Student: The target is a group II intron maturase-specific domain-containing protein: MMFTAFLPAISNQALKRLSKTVRSWGLHRRTAQESSDLARTVNPVVRGWMNYYGRFYRSALYPLLDRINTYLLRWIQKKYRVGTKQALRRLARGHTSRPKYFAHWTWAAPAGARLRTTRAV

The starting binder is this nanobody, numbered sequentially: QVQLVESGGGLVQAGGSLRLSCAASGFTDSILSVHWYRQAPGKEREWVAAINFILGIIHYADSVKGRFTISRDNAKNTVYLQMNSLKPEDTAVYYCNVEVADDDDDDPYYWGQGTQVTVSS

This is the structural model for those sequences.
Amino acid sequence: MMFTAFLPAISNQALKRLSKTVRSWGLHRRTAQESSDLARTVNPVVRGWMNYYGRFYRSALYPLLDRINTYLLRWIQKKYRVGTKQALRRLARGHTSRPKYFAHWTWAAPAGARLRTTRAV
Amino acid sequence: QVQLVESGGGLVQAGGSLRLSCAASGFTDSILSVHWYRQAPGKEREWVAAINFILGIIHYADSVKGRFTISRDNAKNTVYLQMNSLKPEDTAVYYCNVEVADDDDDDPYYWGQGTQVTVSS
């Protein structure tokens, strides 16, 4: 147990290593897989990161978790041949219906109120 | 030629405000996200805030939440960091960092030169 009354932010070297791991998954290229296969790859590792690093410095992980969501967006775009707006809608609906489907979605929603839509009905 | 130009740094008394700008030009790939980092003398570079252009999501480090606001120009490629209620602990060189899309699963990051922010007591 590392503790001290204060802890520095997660090191840049550690964040860089986590980023490399996320990139190595190549999620956006896995168009033959289903979302459940992606979750099976991602969740055990990301849950560990959230438990280990997120205890004191949760906010420092947010850019990394957003990057996972960006790879999921690109995966939707490539697998279903849709543009960014439609891919974001699919990703947002997935999160809304199953907010824990990817472990990191409990901390970093893939889309939301930022999509101020002027919807045609 | 890729360029990132930070501006808006300076000397300010505690409790004051500054607005930093990060102007990006020359990018051939789409910008995915823009981050602000800071580095105080003798310390590691620390993540401060991020805006994801694709997801439309904004995050802040706990140390600045409620005081700093990240935003973007509607014309794109310029990001601002509004820093209010500044404290001496906010004294640092502030860096803009841009992540671009890369279909080759490369995560190219580009860094600005930094702008000095000094908060006097």

Tutor: All structures and effects here are computed predictions, untested by experiment.

Student: Tell me what changing the binder's leucine 55 to valine, glycine 56 to lysine and aspartate 105 to glutamate does to affinity.

Tutor: It lowers predicted affinity. The shorter Val55 trades target Asp66 for Thr70, and although Lys56 reaches target Leu88 and Leu115, a hydrogen bond to target Ser59 disappears. The starting design remains the template, the best so far, on which each new design is built.

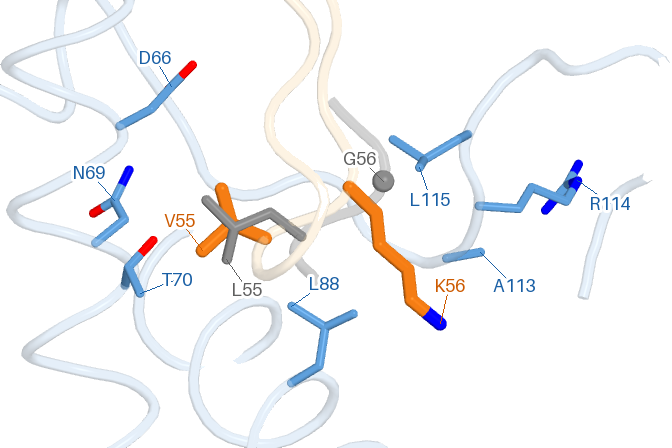
Leucine 55 to valine and glycine 56 to lysine, old side chains gray and new orange, with target Asp66, Thr70 and Leu115 in blue. These views use one predicted model apiece and draw its polar contacts as dashes; the description keeps to bonds found in a majority of the models.

Student: Do leucine 32 to isoleucine, histidine 59 to tyrosine and aspartate 105 to leucine enhance binding?

Tutor: No, they reduce predicted binding. The binder shifts, and Tyr59 bonds to the backbone of target Ala109, giving up histidine's hydrogen bond to target Asp66.

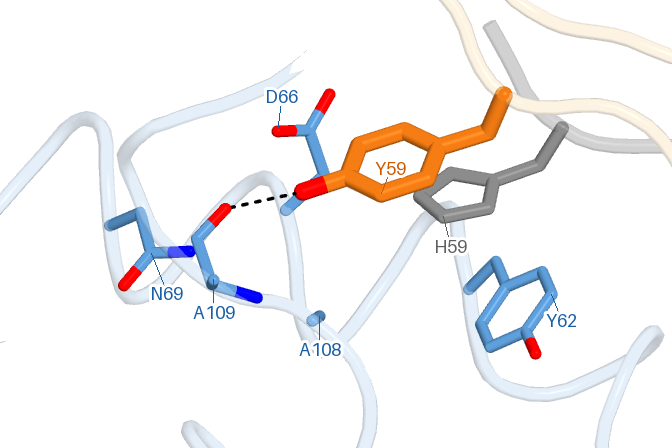
Histidine 59 to tyrosine, with target Tyr62, Asp66 and Ala109.

Student: Is it true that asparagine 52 to isoleucine, aspartate 102 to serine and aspartate 105 to asparagine would leave binding unaffected?

Tutor: No, modelled binding would drop. Ile52 cannot make asparagine's hydrogen bond to target Thr70. In a shifted pose it meets target Asp66, probably a poor neighbour for a hydrocarbon.

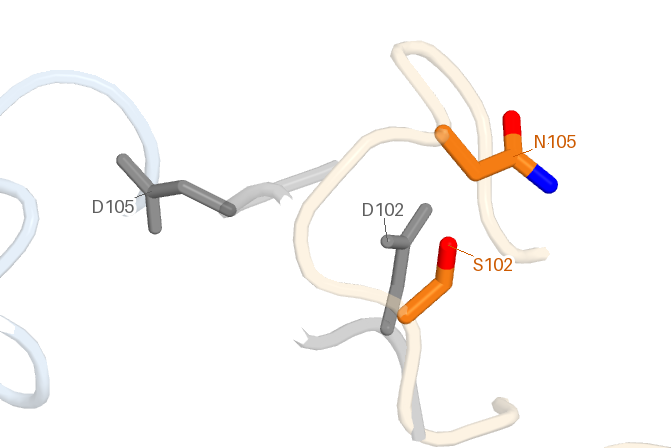
Aspartate 105 to asparagine and aspartate 102 to serine, with the old binder overlaid on the new pose.

Student: Tell me what leucine 55 to lysine, isoleucine 57 to valine, and aspartates 103 and 105 to glutamate do to affinity.

Tutor: They lower predicted affinity sharply. The template's Leu55 touches target Asp66 and Asn69, and its Asp103 pairs with target Arg74, but the variant cannot be placed reliably for comparison.

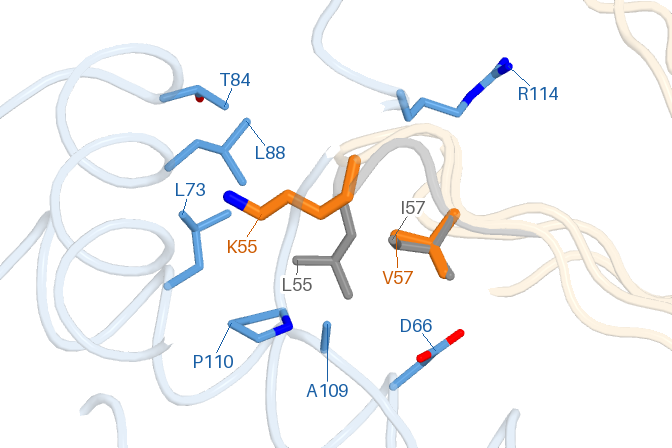
Leucine 55 to lysine and isoleucine 57 to valine, overlaid on the earlier pose, with target Asp66, Leu88 and Pro110.

Student: Do isoleucine 51 to leucine, glycine 56 to threonine, isoleucine 57 to tyrosine and tyrosine 109 to leucine enhance binding?

Tutor: No, they greatly reduce computed binding. In the template, Ile57 touches target Ala111 and Tyr109 bonds to target Arg67. The new pose is too uncertain to explain the loss.

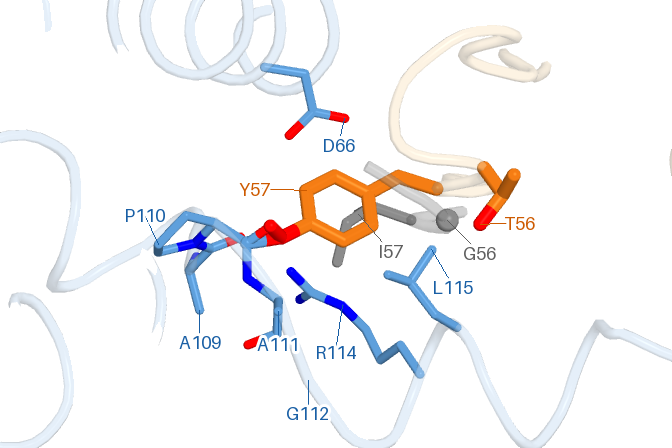
Isoleucine 57 to tyrosine and glycine 56 to threonine, with target Ala111 and Leu115.

Student: Would asparagine 52 to lysine, isoleucine 54 to arginine and glycine 56 to tryptophan leave binding unaffected?

Tutor: No, predicted binding would drop steeply, and no dependable pose emerges. Long, charged side chains may fit badly where Asn52 meets target Thr70 and Ile54 meets target Leu73.

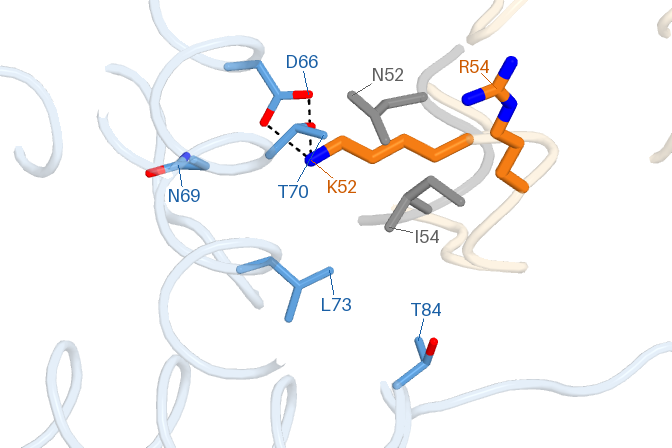
Asparagine 52 to lysine and isoleucine 54 to arginine, with target Thr70 and Leu73.

Student: What do isoleucine 51 to proline, isoleucine 54 to valine and aspartate 105 to glutamate do to affinity?

Tutor: They lower modelled affinity. Val54 still touches target Leu73, and its loop gains contacts with target Leu115. Losing Leu55's contact with target Asp66 and a bond to target Ser59 may outweigh that.

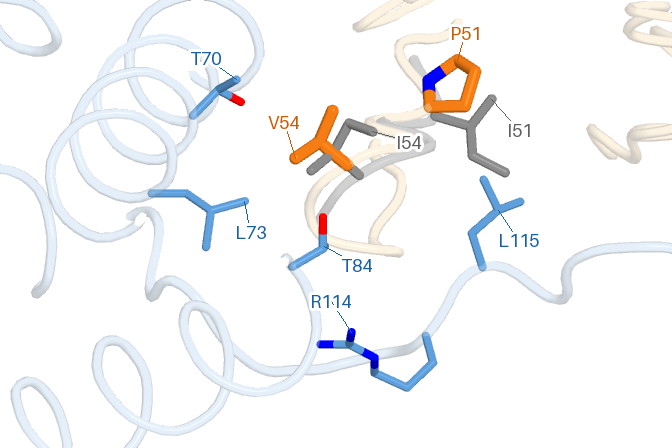
Isoleucine 54 to valine and isoleucine 51 to proline, with target Leu73 and Leu115.

Student: Do isoleucine 57 to methionine, glutamate 99 to aspartate and tyrosine 109 to proline enhance binding?

Tutor: No, predicted binding is essentially unaltered, so the template stays. Met57 still touches target Ala111, and Asp99 preserves the salt bridge to target Arg67. Tyr109's bond to that arginine is lost, suggesting it is dispensable.

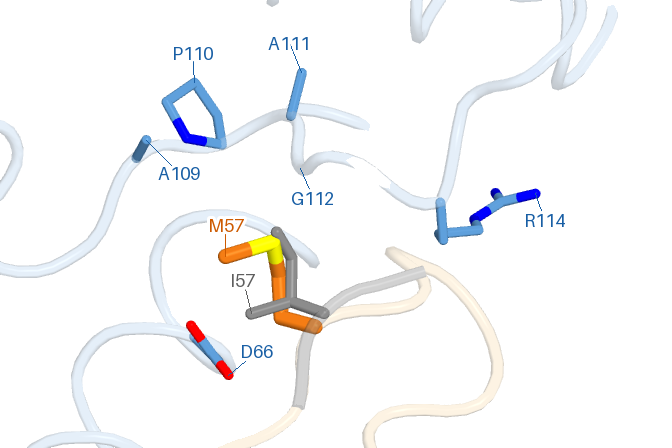
Isoleucine 57 to methionine, with target Asp66 and Ala111.

Student: Would isoleucine 57 to leucine, histidine 59 to phenylalanine, aspartate 103 to glutamate and aspartate 105 to valine leave binding unaffected?

Tutor: No, computed binding would fall a long way. Phe59 keeps a ring against target Tyr62 but cannot hydrogen-bond to target Asp66. Glu103, despite keeping the charge, loses the salt bridge to target Arg74.

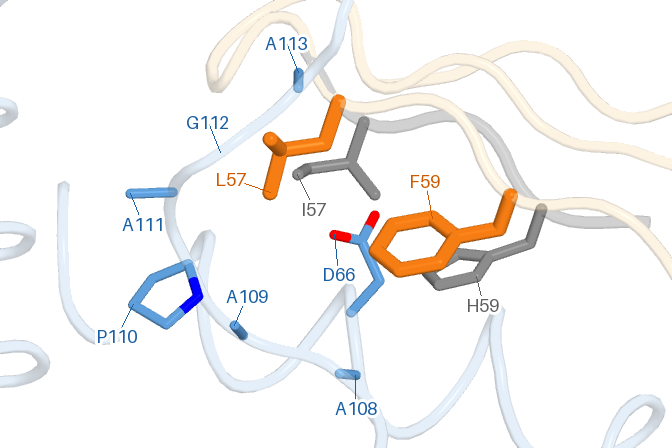
Isoleucine 57 to leucine and histidine 59 to phenylalanine, with target Asp66 and Pro110.

Student: Tell me what histidine 35 to aspartate, alanine 50 to serine, leucine 55 to histidine and aspartate 107 to glutamate do to affinity.

Tutor: They lower predicted affinity greatly. His35 rests on target Pro63, a nonpolar surface that may disfavor aspartate, but without a trustworthy pose that is conjecture.

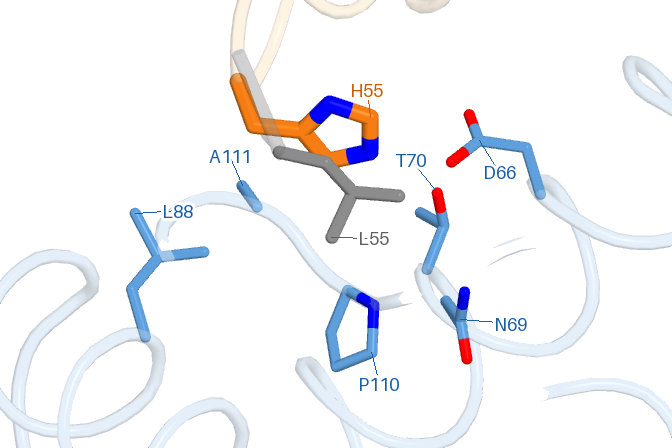
Leucine 55 to histidine, with target Asp66 and Asn69.

Student: Do leucine 32 to isoleucine, glycine 56 to asparagine and alanine 101 to leucine enhance binding?

Tutor: Yes, they enhance predicted binding, and this becomes the template. Leu101 reaches target Arg74, whose long side chain offers some nonpolar surface. The other two add no contact, so Leu101 is a plausible but unproven cause.

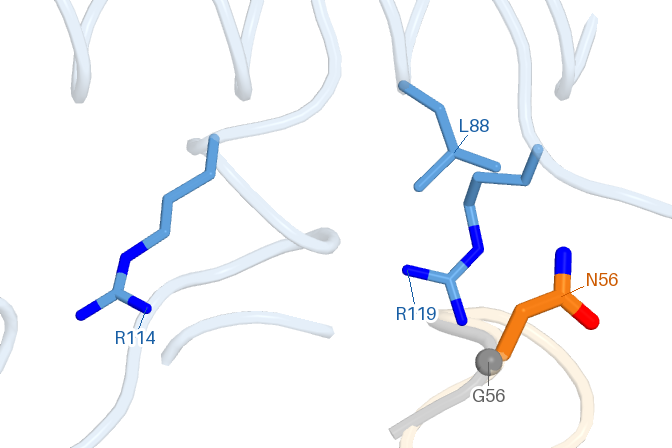
Glycine 56 to asparagine, with target Leu88, Arg114 and Arg119.

Student: Is it true that asparagine 56 to aspartate, isoleucine 57 to leucine and tyrosine 109 to aspartate would leave binding unaffected?

Tutor: No, modelled binding would rise, and all three enter the template. Position 56, previously free, now touches target Leu115 and forms a salt bridge with target Arg119, while Leu57 reaches target Asp66. These gains may outweigh Tyr109's lost bond to target Arg67.

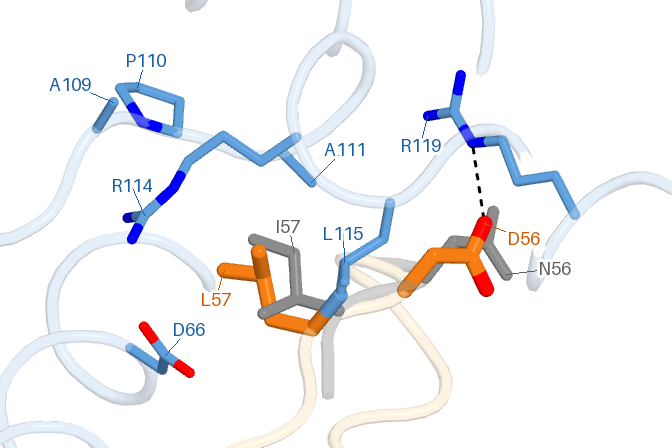
Isoleucine 57 to leucine and asparagine 56 to aspartate, with target Asp66, Leu115 and Arg119.

Student: What do leucine 55 to tyrosine, histidine 59 to lysine and aspartate 106 to proline do to affinity?

Tutor: They lower computed affinity sharply. Lys59 pairs with target Asp66, but the binder shifts, Tyr55 moves to target Leu88, and Pro106 cannot keep aspartate's salt bridge to target Arg29.

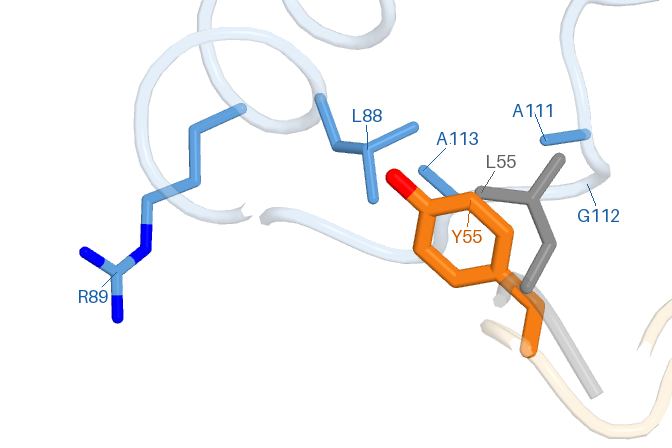
Leucine 55 to tyrosine, with target Leu88 and Ala111 and the old binder overlaid on the new pose.

Student: Do alanine 50 to arginine, leucine 55 to phenylalanine and aspartate 56 to glutamine enhance binding?

Tutor: No, they greatly reduce predicted binding. Arg50 pairs with target Asp66 and Phe55 makes broad contact, yet their bulk may be what displaces the binder. Neutral Gln56 also forfeits the salt bridge to target Arg119.

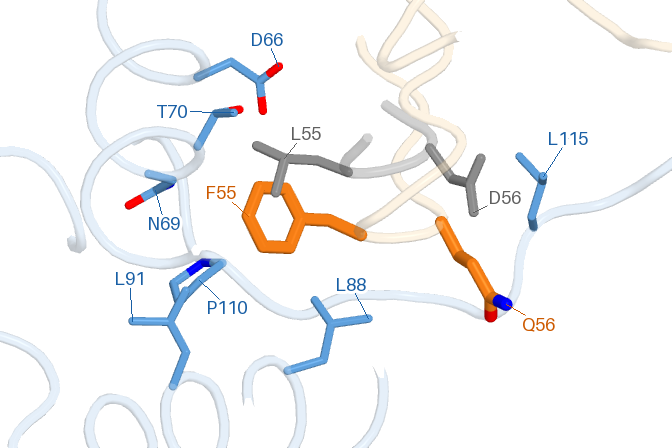
Leucine 55 to phenylalanine and aspartate 56 to glutamine, with target Asn69, Leu88 and Leu115.

Student: Would leucine 57 to isoleucine, glutamate 99 to aspartate and leucine 101 to alanine leave binding unaffected?

Tutor: No, expected binding would drop steeply. Ile57 loses target Asp66, and Ala101 only grazes target Arg74. In this template Glu99 bridges target Arg23 and Arg67, while the shorter Asp99 holds only Arg67, so a previously tolerated substitution may now cost something.

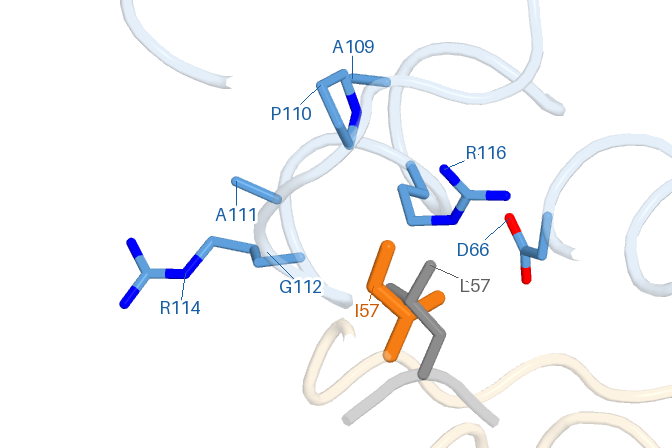
Leucine 57 to isoleucine, with target Asp66 and Ala111.

Student: Tell me what leucine 57 to phenylalanine, isoleucine 58 to phenylalanine and aspartate 103 to glutamate do to affinity.

Tutor: They lower predicted affinity. The rings add contacts with target Pro110, Gly112 and Thr117, but the pose moves and Glu103 again misses target Arg74.

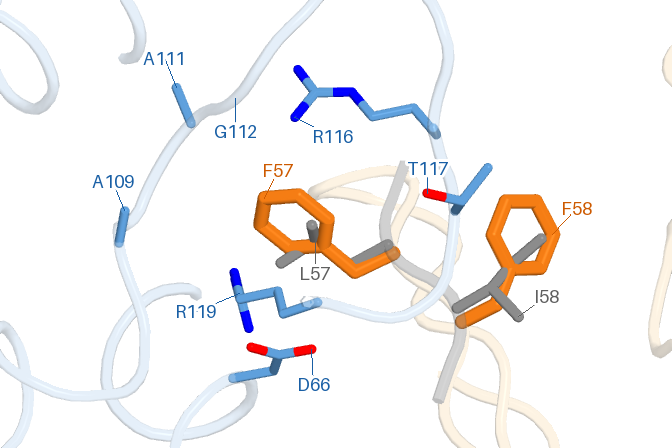
Leucine 57 and isoleucine 58 to phenylalanine, with target Ala111, Gly112 and Thr117.

Student: Do leucine 55 to tyrosine, aspartate 106 to tryptophan and aspartate 107 to serine enhance binding?

Tutor: No, they reduce modelled binding severely. Both rings find contacts in an altered pose, but apparently cannot make up for the aspartates' salt bridges to target Arg29 and Arg74.

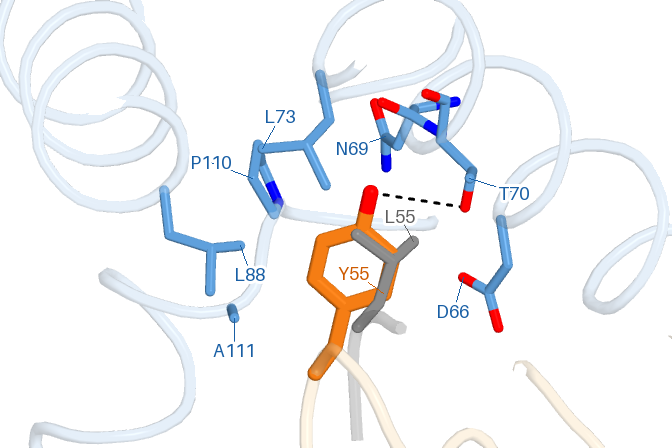
Leucine 55 to tyrosine, with target Asn69, Thr70 and Leu88.

Student: Would serine 33 to isoleucine, asparagine 52 to serine, phenylalanine 53 to leucine and proline 108 to tyrosine leave binding unaffected?

Tutor: No, predicted binding would rise, making this the template. The binder shifts and two idle positions engage: Ile33 lies against target Pro63 and Arg67, and Tyr108 against target Ser19 and Arg23. Position 52 switches its hydrogen bond from target Thr70 to Asp66. No single substitution can take the credit.

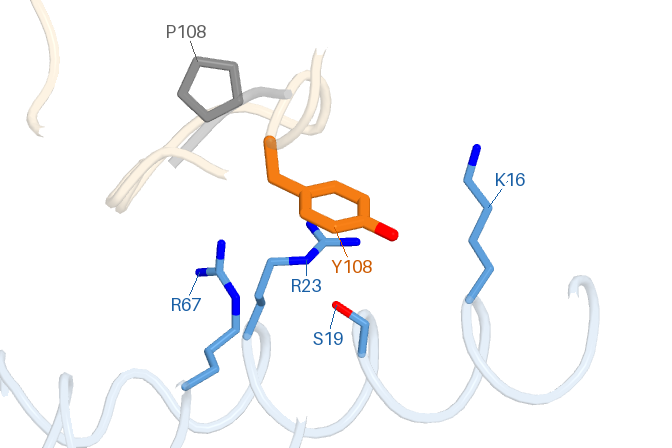
Proline 108 to tyrosine, with target Ser19 and Arg23.

Student: Which design is best overall?

Tutor: That last one, predicted to bind far better than the start, with a confidently modelled interface: QVQLVESGGGLVQAGGSLRLSCAASGFTDSIIIVHWYRQAPGKEREWVAAISLILDLIHYADSVKGRFTISRDNAKNTVYLQMNSLKPEDTAVYYCNVEVLDDDDDDYDYWGQGTQVTVSS

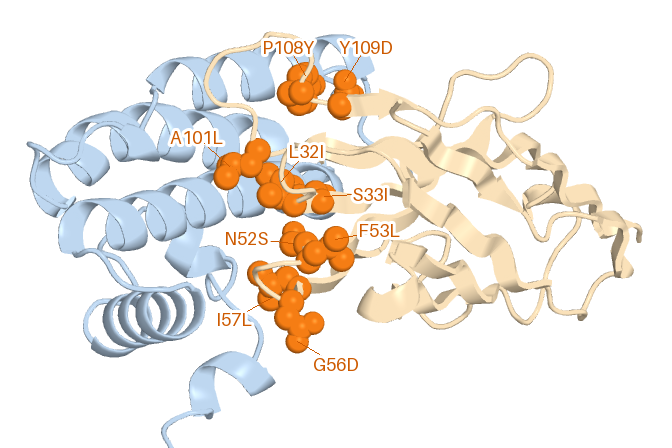
The final complex, target pale blue and binder pale orange, with side chains that differ from the start as orange spheres.

Student: What does this target want from a binder?

Tutor: The predictions favor covering target Pro63 with the binder's Ile33, His35, Trp47 and Ala50, and offering target Asp66 hydrogen bonds from Ser52 and His59. They favor leucines at binder positions 55 and 57 beside the target loop around Gly112, Leu101 against target Tyr71 and Arg74, and Tyr108 against target Arg23. Acidic side chains seem to suit this arginine-rich surface: Glu99 pairs with target Arg67 and Asp104 with target Arg29, while Asp56 sits by target Leu115.

They disfavor stripping acids from the binder's 102 to 107 stretch, lengthening Asp103, putting isoleucine or lysine at 52, and replacing Leu55 or His59. Those substitutions always come with others, so each warning is an inference.